The starting design is a 118-residue nanobody that sits against helices and a neighbouring strand of its target, asparagine synthase from Bifidobacterium.

Target sequence: MQTDDTMANTSLKDQISLYPKEGGAIVFVNDTGEYLQINEIGRIILDGLMHGKTVEDCTNEIAEEYRADRQIIVRDTERFLADMGKHVRL

Starting nanobody: QWQLVESGGGLVQAGGSLRLSCTASGFIIGLYDTGWYRQTAGNEREWVAFINVKGKTNYADSVKGRFTISRDNAKNTVYLQMNSLKPEDTAVYYCATTGYFSPNTLSWGQGTPVTVSS

Structure prediction before any mutation:
């Protein structure tokens, strides 16, 4: 969630390029030139966030598709986003 | 705590079959890519089989046609069905999951020994 009193807002879609591939995606970090490899669940989350979905939207969709406990998906998603935050601003 | 527990190993005669199980606790195994690996004494772990989140599978050449990896999300378990076993399949078998960032290994099991006698 962005705030008005932070540095210049940079949306996720301006920071990365997402390239789907079998079993997930390749993430290109625009500022650093790094390539990151993510699995299908990571792809669903980043793609959703880049298109205006909330984290809750993404976790709800994953819970429904994989018939999985929402609390576990939320925890795992937060871990993923913390790791992603080492490379981009979330 | 995130844990993987392998089971189903044992002693089997050549030509026989075993089914290994890799059961996850503390996380949902189907949200991660999962692999089976094996190790003999003095050697590095050798990749055996892989299943991704979408269920796509891949195998090492040495086991193709004999081993099948599968997943049962209701039981939070990944299986390795090993058929037509050979003495060279003797090893300790490990499962491992990768995190959402591939190929980072998130968790390893403790291993289950398999011995194939002639």
């Amino acid at each position: 969630m962005q705030t008005d009193d932070t540095m210049a807002n940079t949306s996720l879609k301006d920071q990365i390029s997402l390239y789907p591939k079998e079993g997930g995606a390749i993430v290109f970090v625009n500022d650093t030139g790094e390539y990151l490899q993510i699995n299908e669940i990571g792809r669903i989350i980043l793609d959703g966030l880049m298109h205006g979905k909330t984290v809750e939207d993404c976790t709800n969709e994953i819970a429904e598709e994989y018939r999985a406990d929402r609390q576990i998906i939320v925890r795992d998603t937060e871990r993923f986003l913390a790791d992603m935050g080492k490379h981009v601003r979330l | 705590q995130w844990q993987l527990v392998e089971s189903g190993g044992g002693l089997v005669q050549a030509g026989g079959s075993l089914r290994l199980s890799c059961t996850a606790s503390g996380f949902i195994i189907g949200l991660y890519d999962t692999g089976w690996y094996r190790q003999t004494a003095g050697n590095e772990r050798e990749w055996v089989a892989f299943i991704n989140v979408k269920g796509k599978t891949n195998y090492a050449d040495s086991v193709k046609g004999r081993f099948t990896i599968s997943r049962d999300n209701a039981k939070n378990t990944v299986y390795l069905q090993m058929n037509s076993l050979k003495p060279e399949d003797t090893a300790v078998y490990y499962c491992a999951t990768t995190g959402y960032f591939s190929p980072n290994t998130l968790s390893w099991g403790q291993g289950t020994p398999v011995t194939v006698s002639s």

Numbering runs sequentially along each chain, without an antibody scheme. The binder's CDR3 pairs backbone to backbone with target Q37 and N39, CDR1 lies along the helices, and CDR2 reaches target E22 and E40. All complexes here are computed models, so every binding outcome is a prediction rather than a measurement. Each variant edits the incumbent, the best binder so far.

## Variant 1

Problem: Binder D33 grazes target N39, while Y100 bonds to that residue's backbone and lies against target I41, I45, D76 and F80. What does D33L/Y100D do?

Solution: It is predicted to bind more weakly, with no reliable pose. Aspartate probably suits the largely nonpolar pocket poorly, though D33L may contribute.

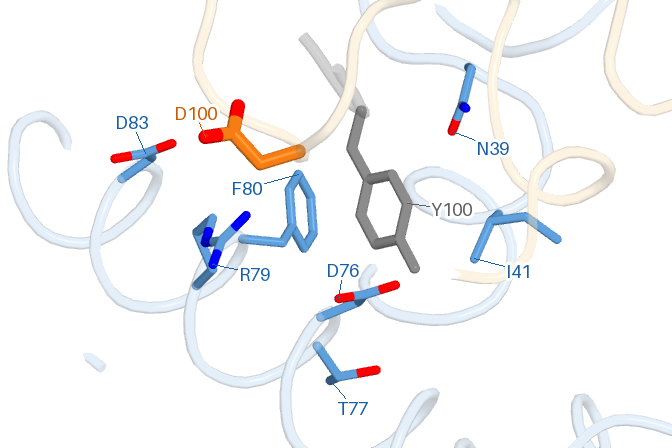
Y100D laid onto the earlier design's pose near target I41, D76 and F80, with the old side chain gray, the new orange and target residues blue. These views use one predicted model apiece and draw its polar contacts as dashes; the text follows the consensus of the predictions, so the two can differ.

## Variant 2

Problem: Binder I28 rests on target A68 and I72, and D33 skims target N39. How does I28V/D33G fare?

Solution: Weaker binding is predicted, and the placement is uncertain. Glycine may loosen CDR1, but the edits cannot be separated.

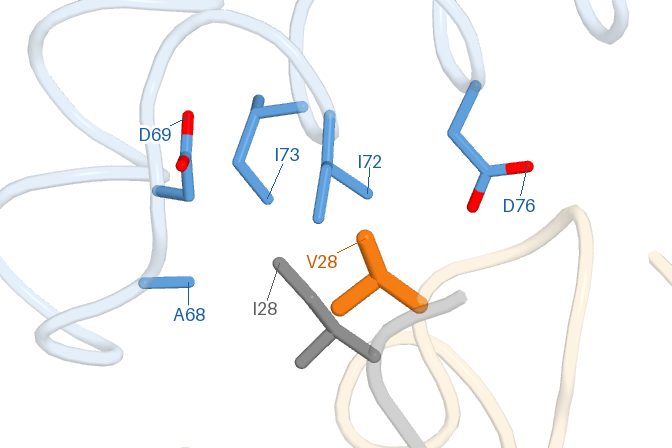
I28V beside target A68, I72 and I73.

## Variant 3

Problem: Binder G30 brushes target Y66; L31 nestles among target I41, Y66 and I73, its backbone bonded to target N39. What follows from G30Y/L31V?

Solution: The variant is predicted to bind more weakly and finds no convincing position. Valine may fall short of the hydrophobic patch, or tyrosine may crowd the loop.

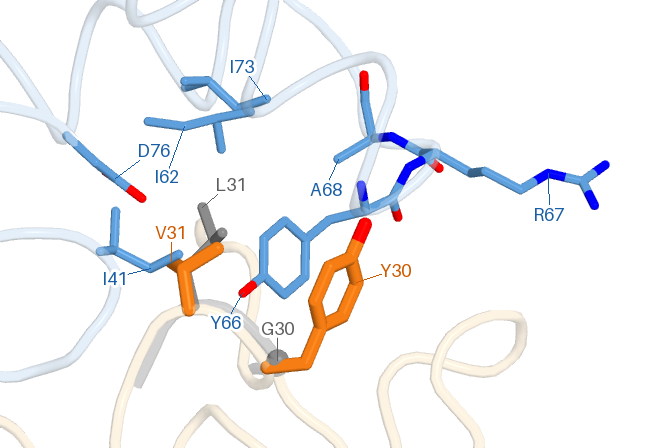
G30Y/L31V laid onto the earlier design's pose near target I41, Y66 and I73.

## Variant 4

Problem: Binder G30 makes only glancing contact with target Y66. What happens with G30P?

Solution: Binding is predicted to weaken, leaving no dependable pose. Proline restricts the backbone and may forbid a loop shape that glycine allows.

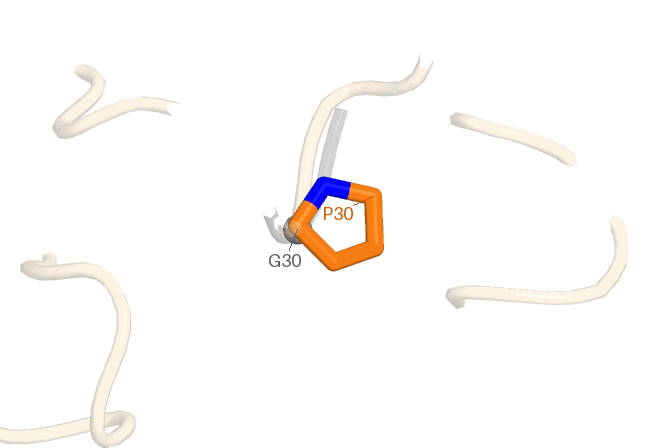
G30P, with no target residue close enough to be drawn.

## Variant 5

Problem: Binder N52 just reaches target G23. How does N52V compare?

Solution: It is predicted to bind about as tightly, and the incumbent stays. Valine makes no lasting target contact, suggesting that this position contributes little.

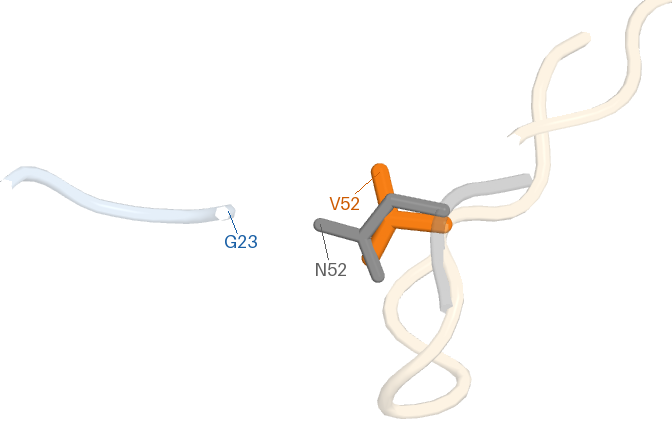
N52V near target G23.

## Variant 6

Problem: Binder Y100 occupies the pocket lined by target I41, I45 and F80. What is the effect of Y100S?

Solution: The nanobody is predicted to bind more weakly and cannot be placed reliably. Serine keeps a hydroxyl but lacks the ring, which likely leaves the pocket unfilled.

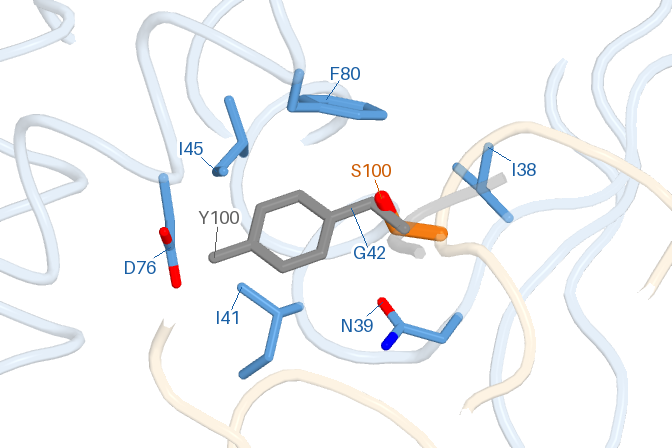
Y100S among target I41, I45 and F80.

## Variant 7

Problem: The backbone of binder G26 hydrogen-bonds to target R75. What does G26E bring?

Solution: The prediction is weaker binding, without a settled pose. Glutamate could in principle pair with arginine, but this turn may need glycine's backbone freedom.

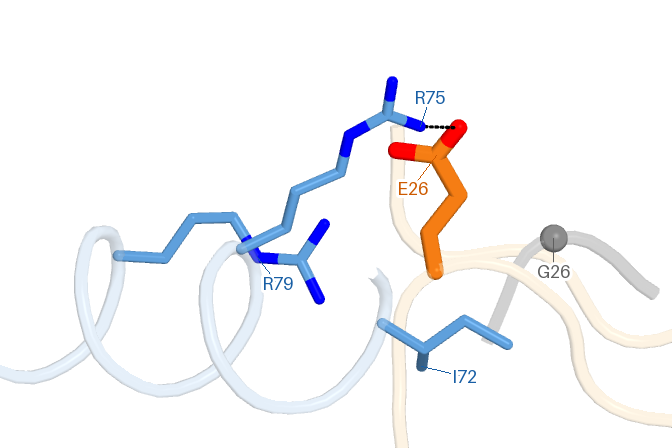
G26E near target I72, R75 and R79.

## Variant 8

Problem: Binder L31 contacts target I41, Y66 and I73, while L106 hardly meets target R79. Where does L31F/L106D rank?

Solution: It is predicted to bind more weakly, and its position is unresolved. The ring may be too bulky for leucine's niche, although the added charge could also matter.

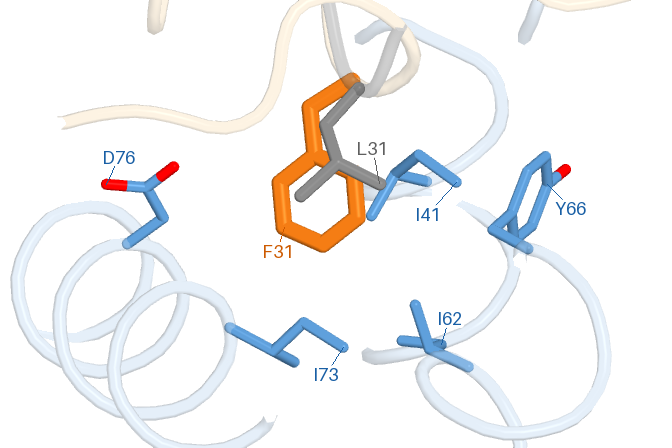
L31F among target I41, I62, Y66 and I73.

## Variant 9

Problem: Binder K54 leans on target E40, and Y100 on target I41, I45 and F80. What comes of K54N/Y100L?

Solution: Weaker binding is expected, and no trustworthy pose emerges. Leucine may not substitute for a flat ring, and asparagine gives up a positive charge beside an acid.

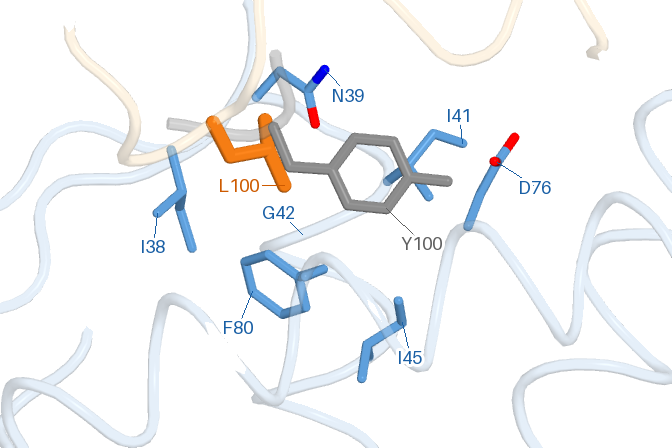
Y100L near target I41, I45 and F80.

## Variant 10

Problem: Binder K54 touches target E40, while S102 lies against target Q37, joined backbone to backbone. How does K54H/S102T perform?

Solution: This pair is predicted to bind more weakly, with no clear placement. Threonine's branch might disturb the backbone pairing, or mostly neutral histidine might replace lysine poorly.

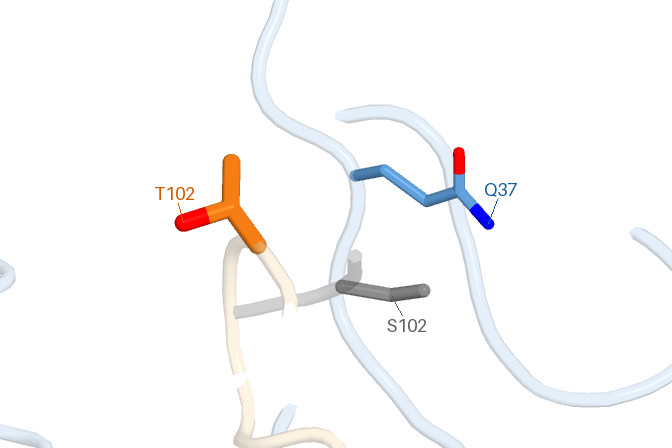
S102T beside target Q37.

## Variant 11

Problem: Binder Y100 contacts target N39, I41, I45, D76 and F80, whereas T105 has no persistent target partner. What does Y100F/T105S change?

Solution: It is predicted to bind far more tightly and becomes the incumbent. F100 keeps the same neighbours and the backbone bond to target N39, while S105 stays unengaged. The contacts therefore do not explain the gain. Shedding a hydroxyl may make the ring easier to bury, but neither edit is tested alone.

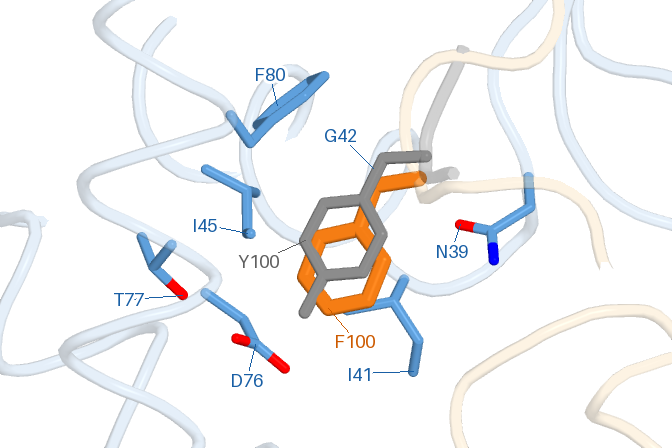
Y100F among target I41, I45, D76 and F80.

## Variant 12

Problem: Binder G99 grazes target N39, and F101 covers target L36, I38, F80, D83 and M84. What results from G99S/F101R?

Solution: Binding is predicted to be much weaker. S99 still only brushes target N39; R101 loses target M84, keeps the other neighbours and forms a salt bridge with target D83. These changes hardly explain so large a drop. Serine may strain the loop where glycine fits.

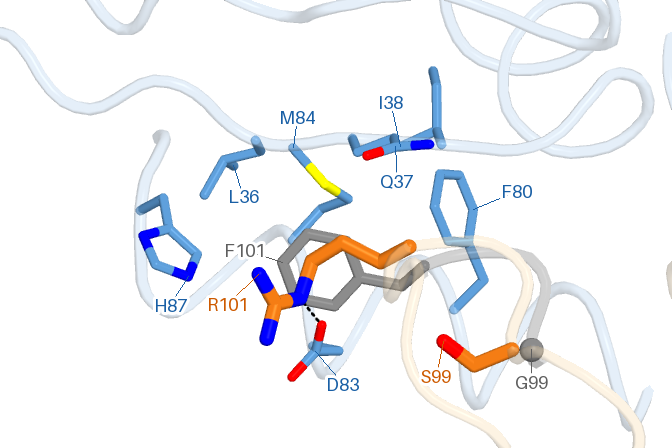
G99S/F101R near target L36, F80, D83 and M84.

## Variant 13

Problem: Binder K56 forms a salt bridge with target E22, and F100 sits among target I41, I45 and F80. How does K56D/F100Y fare?

Solution: It is predicted to bind far more weakly. D56 loses steady target contact, plausibly repelled by target E22. Y100 retains its backbone bond but no longer presses against target N39 or I45, perhaps because the hydroxyl shifts the ring. Either edit could be responsible.

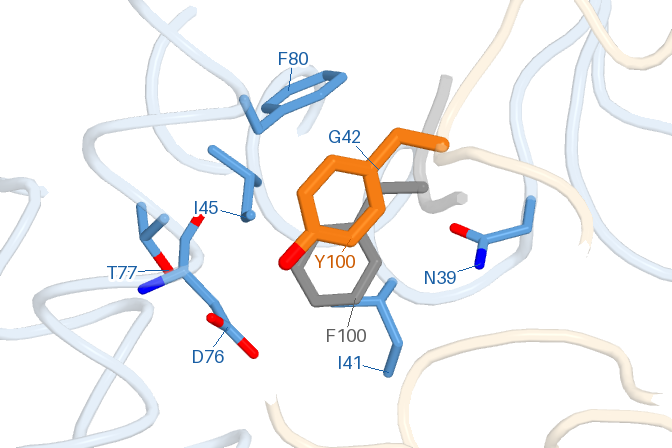
F100Y near target N39, I41, I45 and F80.

## Variant 14

Problem: Binder I28 meets target A68 and I72, while F101 spans target L36, I38, F80, D83 and M84. What does I28T/F101R do?

Solution: The variant is predicted to bind more tightly, and both edits carry forward. T28 keeps only target A68. R101 lies along target L36, I38 and F80 and forms a salt bridge with target D83. Elsewhere, binder L31 gains target I62 and binder F100 gains target I73, suggesting that the loops settle closer. Arginine is evidently tolerated, which casts suspicion on G99S in variant 12.

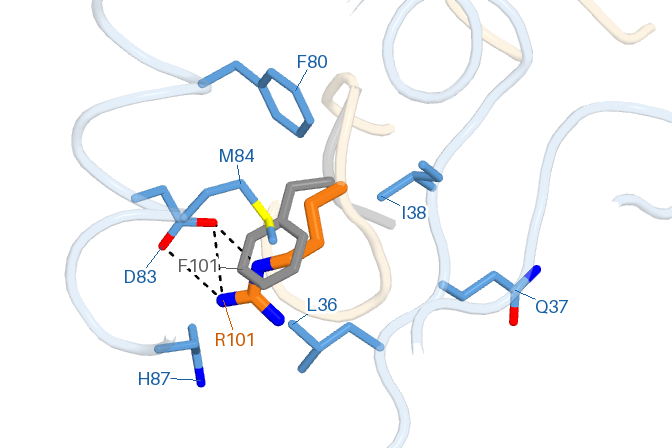
F101R beside target L36, I38, F80 and D83.

## Variant 15

Problem: Binder G26 bonds through its backbone to target R75, and K56 pairs with target E22. What follows from G26A/K56A?

Solution: Much weaker binding is predicted, with no credible pose. Alanine cannot form lysine's salt bridge and may constrain the glycine turn; each edit's share is unknown.

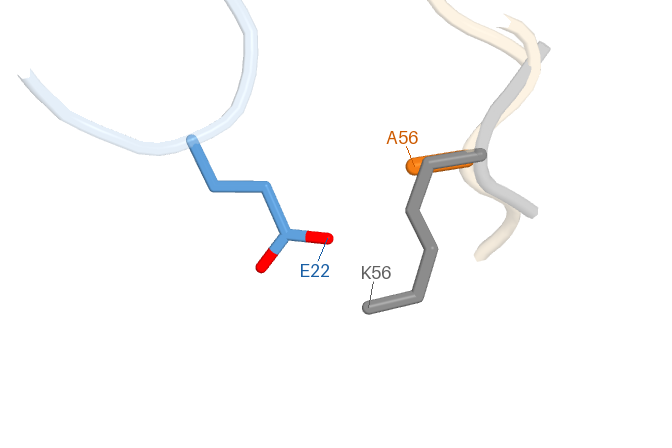
K56A near target E22.

## Variant 16

Problem: Binder R101 touches target L36, I38 and F80 and pairs its charge with target D83. How does R101L compare?

Solution: It is predicted to bind more tightly and takes over as incumbent. L101 contacts target L36, F80, D83 and M84, giving up target I38 and the salt bridge. A compact nonpolar side chain probably suits this mostly hydrophobic patch better than a charged one.

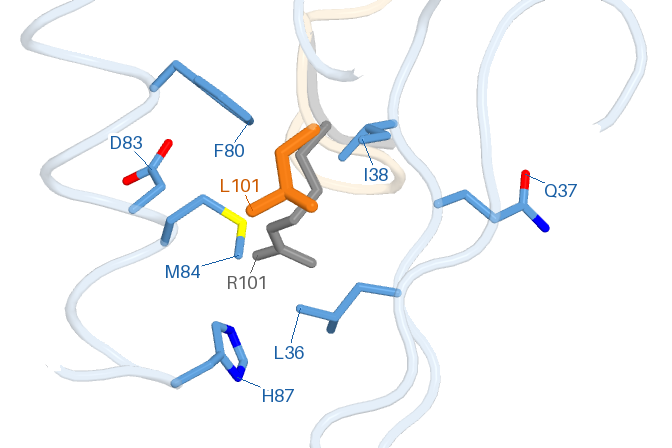
R101L among target L36, F80, D83 and M84.

## The resulting design

The best design is variant 16, which carries I28T/Y100F/F101L/T105S and is predicted to bind far more tightly than the start, with a confidently modelled interface.

Final nanobody: QWQLVESGGGLVQAGGSLRLSCTASGFTIGLYDTGWYRQTAGNEREWVAFINVKGKTNYADSVKGRFTISRDNAKNTVYLQMNSLKPEDTAVYYCATTGFLSPNSLSWGQGTPVTVSS

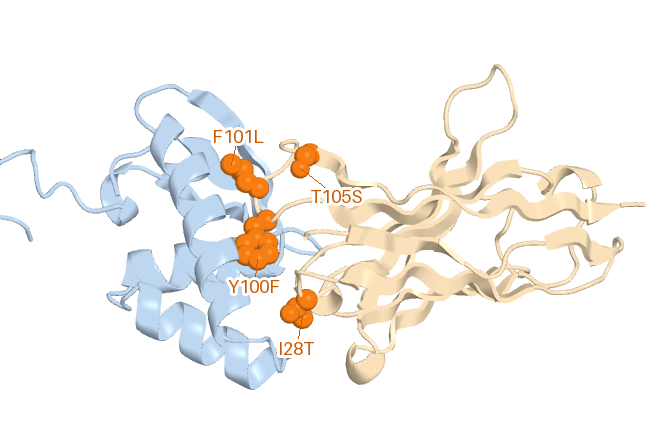
The whole final complex, with the target pale blue, the binder pale orange and side chains that differ from the start as orange spheres.

## What this target wants

The predictions favor a hydrophobic centre held by backbone hydrogen bonds to target Q37 and N39. Binder F100 fills the pocket at target I41, I45 and F80, L101 covers target L36 and M84, and L31 and V53 meet target I41 and Y66. Single edits support a ring over serine at binder position 100 and leucine over arginine at 101. The evidence for F100, T28 and S105 comes only from paired edits.

Around that centre, the favored design pairs binder K54 and K56 with target E40 and E22, while binder Y32 and N104 hydrogen-bond to target D76 and D83.

The predictions argue against replacing binder G26 or G30, or placing a small polar residue at 100. Less directly, they favor keeping binder L31, D33, G99 and S102, and preserving both lysines opposite the target's glutamates.